An antibody Fv against an archaeal acylphosphatase

The surface this antibody covers on its target, an archaeal acylphosphatase, is the edge of a beta sheet and the helix beside it. Hydrophobic side chains lie between helix and sheet, with lysines, arginines and acidic residues around them.

Target sequence: MKKSVRAYITGTVQGVFFREFIREKAEACGVKGYVRNLDDGRVEVWIEGNNKEVKEMLEACKEGPQHASIRRMDLLEEKYQGFKEFKVITI

Starting binder: VH: QVQLVQSGAEVKKPGASVKVSCKAFGYTFTSYAIHWVRQAPGQGLEWVGWIVISLDYTNYAQKFQGRVTMTRDTSISTAYMELSRLRSDDTAVYYCARSDGTNFHFDIWGQGTMVTVSS VL: DIQMTQSPSSVSASVGDRVTIACRASESINNLLNWYQQRPGKAPQLLIYAASKLHSGVPSRFSGSGSGTDFTLTINSLQPEDFATYYCQQTFSYPFTFGGGTKLEIK

Predicted structure:
Amino acid sequence: MKKSVRAYITGTVQGVFFREFIREKAEACGVKGYVRNLDDGRVEVWIEGNNKEVKEMLEACKEGPQHASIRRMDLLEEKYQGFKEFKVITI
Amino acid sequence: QVQLVQSGAEVKKPGASVKVSCKAFGYTFTSYAIHWVRQAPGQGLEWVGWIVISLDYTNYAQKFQGRVTMTRDTSISTAYMELSRLRSDDTAVYYCARSDGTNFHFDIWGQGTMVTVSS
Amino acid sequence: DIQMTQSPSSVSASVGDRVTIACRASESINNLLNWYQQRPGKAPQLLIYAASKLHSGVPSRFSGSGSGTDFTLTINSLQPEDFATYYCQQTFSYPFTFGGGTKLEIK
């Protein structure tokens, strides 16, 4: 069964290395979706995959790369979107 | 009508484990998260961790990492907290509380489960 | 961990009084602060979330204010059922820490 989850990550998370870490972990876990910075300083990660893939991806987000400080994650379950790849979104 | 009902009081010896249950009524169990909060006698409240029910995703306060496991059984709308290697300072009332995954205000609480650890 | 300091630790007051309880965070938590009421022998109950938003069914004599590090719960015109212990809680950062509590007693 496919899951679709939006995670909002609070912490020292807005940098190109953080989003690239997330992309690398998403590809390793086999999930699809995207990562982007939000104007309020949070990072949004949309994660689609099966239960195991999504759980592994969320654990990776919780740990973050070296020197990132993850303070909390807000998790929203969403309807399946059908993402075909995992993208880093830049604005 | 919305409520969380917890298992009964437990008396344990140091070194044992305890598993407390929290059964949900009157709402869609898989749409919410369950937090566990404890209160030692005469003391304040201490957050232990949480589980996102639909995702089976957990986060534990660091001081409990390695000793606590939070699980759920969605077929009976029940969350569990297991605390291992018990010691006397784990004596407390353990509460389960509901939140959604984004707001973290605990709007429904169980009645509490007293866990006493004594030799 | 973010430390939450409540003051006073206890207060004695009469029915009809106005009471103010303070909560201070060891670092900025924006407005991510909740207030809970706990009557003796009972589970806590949510009063206020996001520093100032009244939870459904909570009487309007309760109000919250503050942002950043300094927060206040105010109870206008105390009622007999308001004599309880009050806790603040931050939800900005894991672990979601509580203040030490303020016990509100009848004079």

Binder residues are marked VH or VL and numbered sequentially along each chain. All structures and outcomes are computed rather than measured, and each effect comes from comparing predicted interfaces. Every candidate makes one swap in the parent, the best design so far.

Candidate 1. Variant VH L55F shows a large predicted loss in affinity. In the parent, VH Leu55 of CDR-H2 rests against Val5 in the target's sheet. With phenylalanine there, the binder cannot be placed reliably on the target, so there are no new contacts to read. The site may suit a branched aliphatic side chain better than a broad, rigid ring. The swap is dropped.

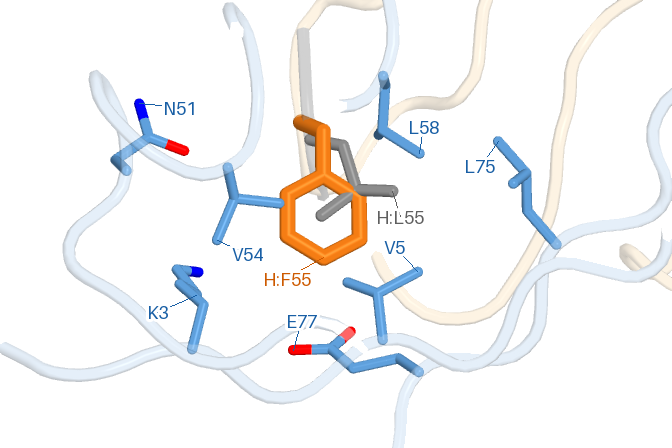
VH L55F near target Lys3, Val5, Leu58 and Leu75, with the old side chain gray, the new one orange and target residues blue. These views use one predicted model apiece and draw its polar contacts as dashes; the text follows the consensus of the predictions, so the two can differ.

Candidate 2. With VL T91G, the binder's predicted hold on the target loosens sharply. VL Thr91 of CDR-L3 hydrogen bonds through its backbone to target Arg72, while the variant yields no dependable complex. Glycine retains those backbone atoms, so the contact alone does not explain the loss. The starting design remains the parent.

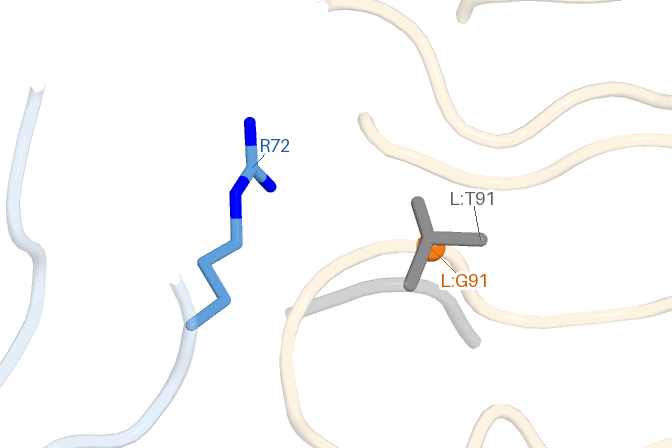
VL T91G beside target Arg72.

Candidate 3. If you make VH Y57F, predicted binding goes up a great deal. VH Tyr57 of CDR-H2 lies against target Leu58, Met73 and Leu75, where helix meets sheet. Phenylalanine keeps these partners and also reaches target Glu59 and Lys62. Elsewhere, VL Tyr94 gains packing against target Arg71, and VH Ser54 loses its backbone hydrogen bond to target Lys3. A hydroxyl is costly to bury without a partner, so removing it plausibly lets the ring settle into this hydrophobic patch. This candidate becomes the parent.

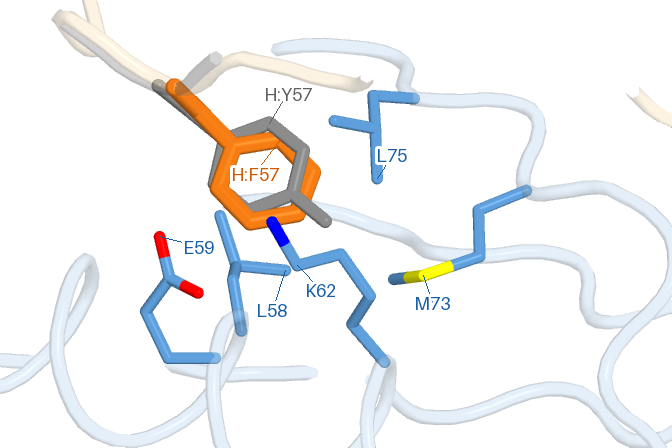
VH Y57F among target Leu58, Glu59, Lys62, Met73 and Leu75.

Candidate 4. Given VH S54Y, the variant is expected to fall short of the parent in binding. VH Ser54 of CDR-H2 hydrogen bonds to target Glu77. Tyrosine instead leans on that residue and bonds to its backbone, and the backbone bond to target Lys3 returns. However, VH Phe57 loses target Met73, and VL Tyr94 stops packing against target Arg71. The added bulk may buy local contacts by shifting more valuable ones. Serine stays.

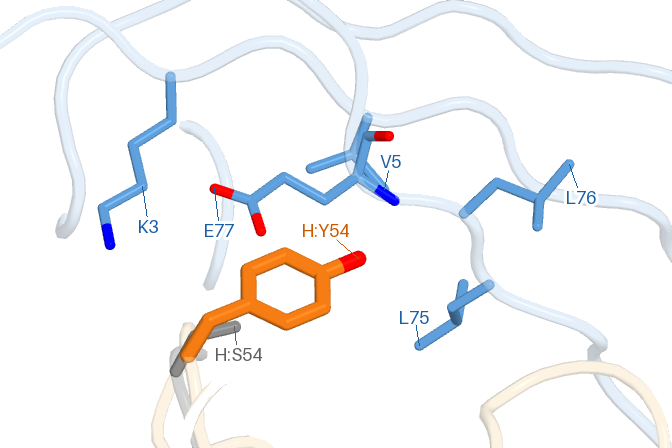
VH S54Y near target Lys3, Val5 and Glu77.

Candidate 5. The swap is VL T91G again, now alongside VH Phe57, and predicted binding holds about level. Glycine gives up the backbone hydrogen bond to target Arg72 and only grazes it, but the backbone of neighboring VL Phe92 picks up a bond to that arginine. This may compensate, and the improved VH contacts may help. A swap that is costly in one parent can thus be neutral in another. It is not carried forward.

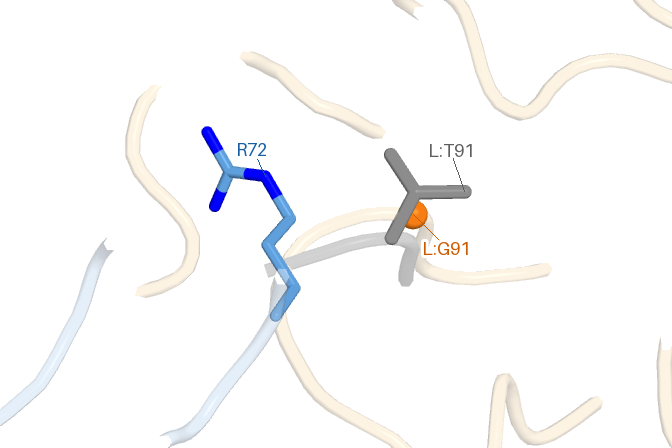
VL T91G next to target Arg72.

Candidate 6. For the binder carrying VL S93M, modelled association is disfavored relative to the parent. VL Ser93 of CDR-L3 both touches and hydrogen bonds to target Arg71. Methionine keeps only the packing, and the salt bridge from VL Glu27 to the same arginine also disappears. A long, nonpolar side chain seems to disturb the polar setting of this charge. The parent stands.

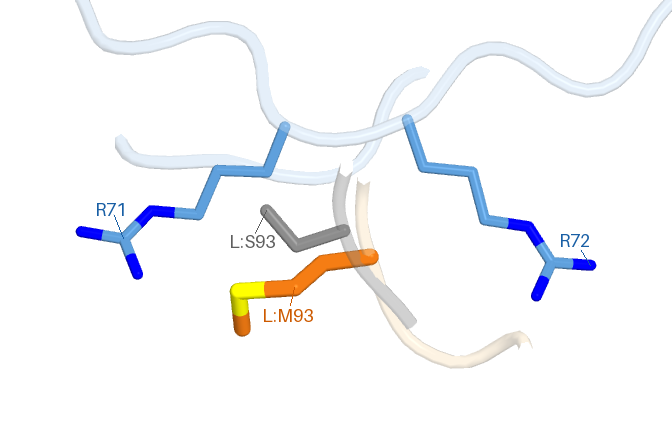
VL S93M with target Arg71 and Arg72.

Candidate 7. Variant VH L55H gives a steep drop in computed affinity. In this parent, VH Leu55 nestles against target Lys3 and Val5, whereas histidine leaves no trustworthy binding arrangement. Both a hydrophobic ring and a polar one fare badly here, which suggests that leucine's aliphatic shape matters. Leucine is kept.

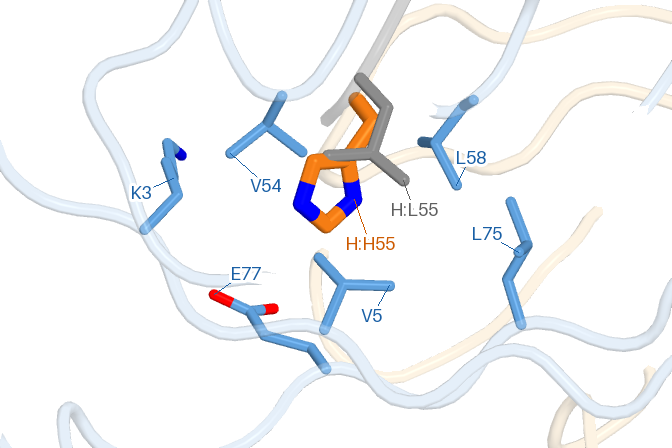
VH L55H near target Lys3, Val5, Leu75 and Glu77.

Candidate 8. With VH F57L, the modelled grip on the target weakens greatly. VH Phe57 spans target Leu58, Glu59 and Lys62 on the helix and Met73 and Leu75 on the sheet. With leucine, the binder's placement becomes uncertain. Hydrophobicity alone appears insufficient, and the patch probably needs the reach and flat face of a ring. Phenylalanine stays.

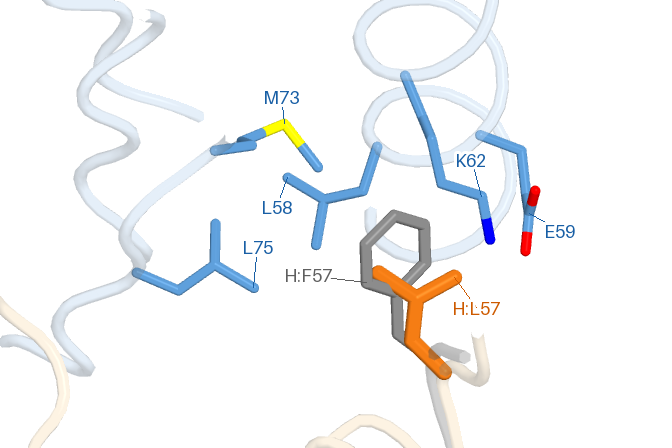
VH F57L among target Leu58, Glu59, Lys62, Met73 and Leu75.

Candidate 9. If you make VL F96Y, predicted binding goes far down. VL Phe96 of CDR-L3 only brushes target Arg72, yet the tyrosine variant gives no reliable complex. So light a contact explains little. This position commonly lies where VL meets VH, and a buried hydroxyl might unsettle that junction. The swap is discarded.

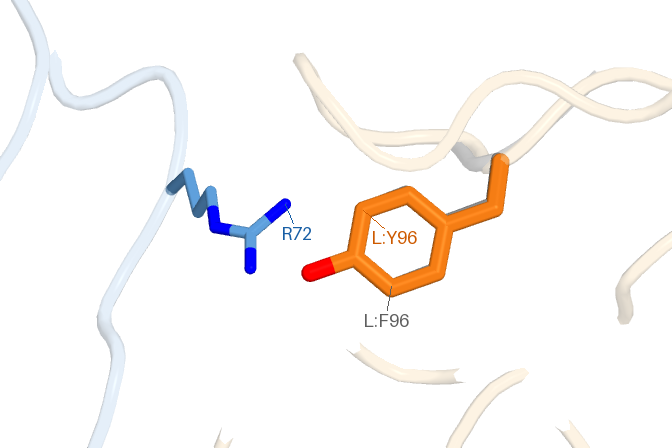
VL F96Y beside target Arg72.

Candidate 10. Given VH T102P, the variant is expected to bind far less well than the parent. VH Thr102 of CDR-H3 sits against target Asp74 and Leu76, and proline retains only Leu76. Next door, VH Gly101 loses its backbone-to-backbone hydrogen bond with target Leu75. Proline restricts the main chain and probably bends the loop away from its pairing with the target strand. Threonine remains.

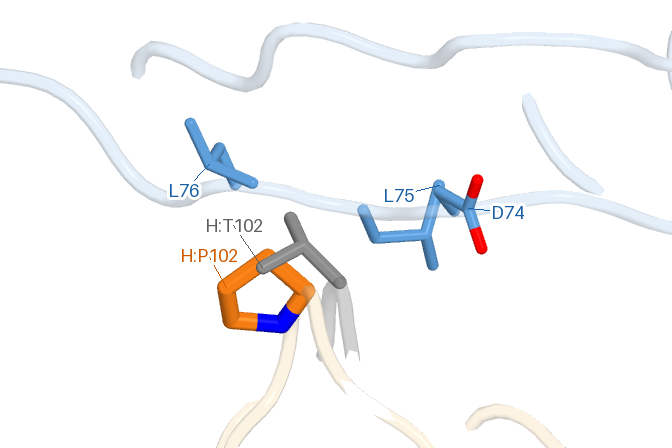
VH T102P along target Asp74, Leu75 and Leu76.

Candidate 11. Here the swap is VL E27Q, and predicted binding worsens. VL Glu27 of CDR-L1 forms a salt bridge with target Arg71. Glutamine finds no lasting contact with the target, and VL Ser93 loses its hydrogen bond to that arginine too. Because glutamine is nearly the same size, the missing charge is the likely cause. The parent is unchanged.

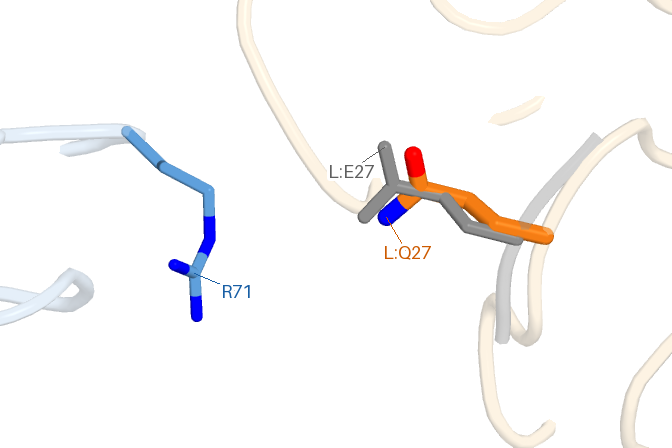
VL E27Q with target Arg71.

Candidate 12. For the binder carrying VH N59P, association is predicted to be strongly disfavored. VH Asn59 of CDR-H2 makes only glancing contact with target Lys62, but proline leaves the complex poorly defined. That contact hardly accounts for the result. More plausibly, proline distorts the backbone that positions nearby VH Phe57 and VH Thr58, whose main chain hydrogen bonds to target Lys62. Asparagine is retained.

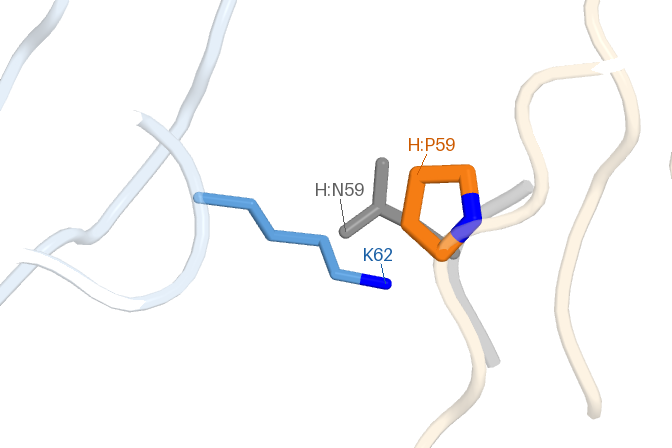
VH N59P near target Lys62.

Candidate 13. Variant VL T91E shows essentially no change in predicted affinity. Glutamate preserves the backbone hydrogen bond to target Arg72 and adds a salt bridge with it. The backbones of VH Ser54 and VH Thr102 gain bonds to target Lys3 and Arg72 respectively, and VH Leu55 reaches target Leu75. The richer contacts do not explain the flat outcome, though the cost of stripping water from the carboxylate may offset them. The swap is not kept.

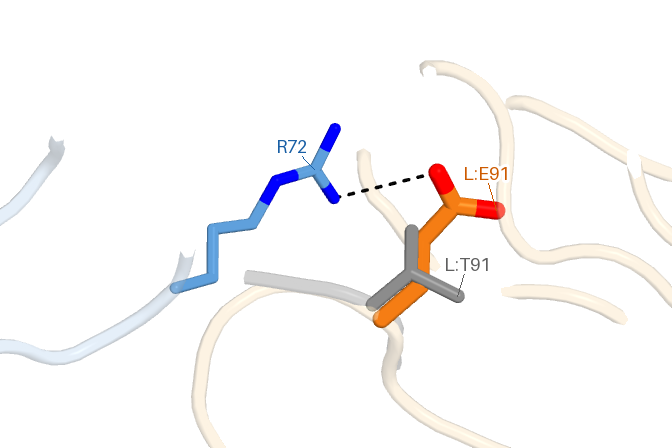
VL T91E beside target Arg72.

Candidate 14. With VH D56G, the computed hold on the target slackens severely. VH Asp56 of CDR-H2 engages Lys55 on the target helix through both a salt bridge and a backbone hydrogen bond. The glycine variant has no convincing docked structure. Glycine removes the charge and makes the loop more flexible, and either change could be responsible. Aspartate stays.

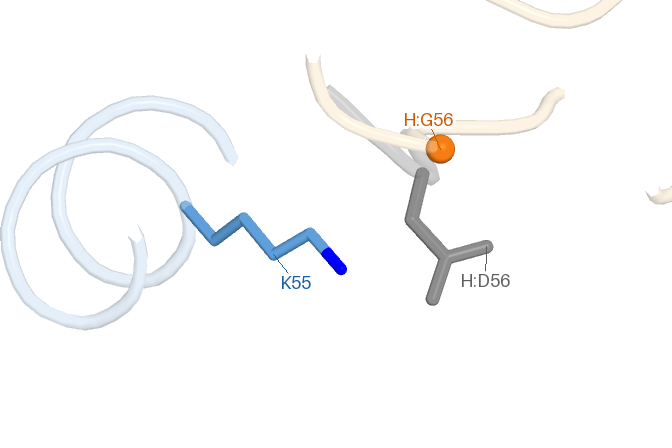
VH D56G with target Lys55.

Candidate 15. If you make VL Y94L, binding is predicted to go down. VL Tyr94 of CDR-L3 lies against target Arg71 and Arg72 and hydrogen bonds to the backbone of target Met73. Leucine loses these contacts and keeps only the main-chain bond with target Arg71. VH Ser54 gains a backbone bond to target Lys3 and VH Leu55 meets target Glu77, but these apparently cannot replace a ring with a polar tip. Tyrosine is kept.

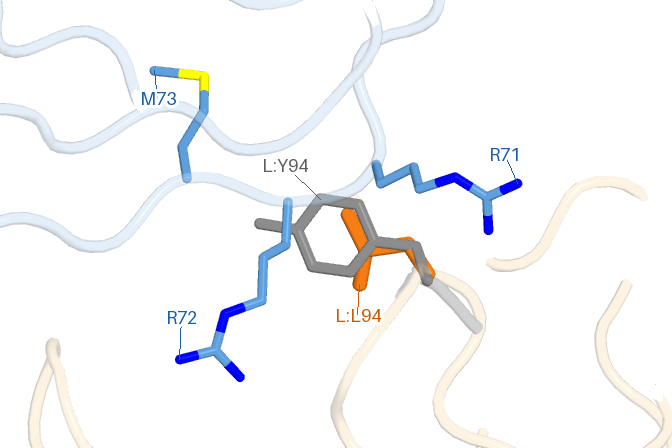
VL Y94L near target Arg71, Arg72 and Met73.

Candidate 16. Given VL L32D, the variant is expected to surpass the parent in binding. VL Leu32 of CDR-L1 scarcely reaches target Arg72, whereas aspartate forms a salt bridge with it. VL Phe96 now packs against that arginine as well. The gain likely comes from replacing a little-used hydrophobic side chain with a complementary charge. This swap is carried forward.

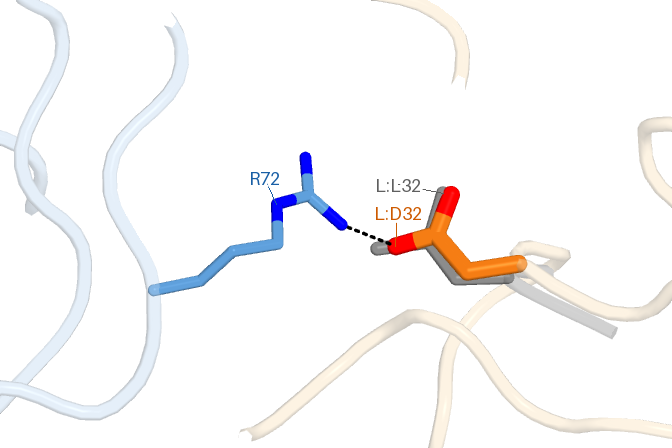
VL L32D beside target Arg72.

The best design overall is candidate 16, which combines VH Y57F and VL L32D. Its interface is modelled with confidence, and it is predicted to bind far better than the starting design.

Final binder: VH: QVQLVQSGAEVKKPGASVKVSCKAFGYTFTSYAIHWVRQAPGQGLEWVGWIVISLDFTNYAQKFQGRVTMTRDTSISTAYMELSRLRSDDTAVYYCARSDGTNFHFDIWGQGTMVTVSS VL: DIQMTQSPSSVSASVGDRVTIACRASESINNDLNWYQQRPGKAPQLLIYAASKLHSGVPSRFSGSGSGTDFTLTINSLQPEDFATYYCQQTFSYPFTFGGGTKLEIK

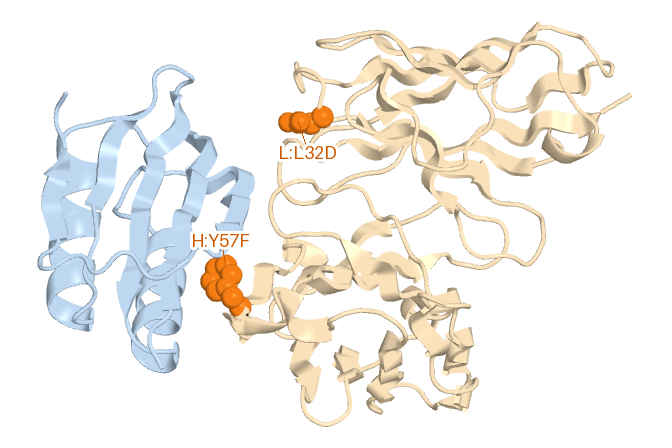
The whole final complex, with the target pale blue, the binder pale orange and the side chains from VH Y57F and VL L32D as orange spheres.

On the VH side, the predictions favor phenylalanine at position 57, filling the patch around target Leu58, Met73 and Leu75 better than tyrosine or leucine. Around it they favor small, polar VH Ser54, aliphatic VH Leu55, and acidic VH Asp56 facing target Lys55. In CDR-H3, they favor a backbone that lets VH Gly101 pair with target Leu75.

On the VL side, the predictions favor acids opposite the target's arginines: VL Glu27 for Arg71 and VL Asp32 for Arg72. Placement matters, since an acid at VL position 91 adds a salt bridge without a predicted gain. Small VL Ser93 and the rings of VL Tyr94 and VL Phe96 complete this region.

The predictions argue against rings at VH positions 54 and 55, glycine at VH 56, proline at VH 59 or 102, a long nonpolar side chain at VL 93 and an added hydroxyl at VL 96. Glycine at VL 91 is neutral at best.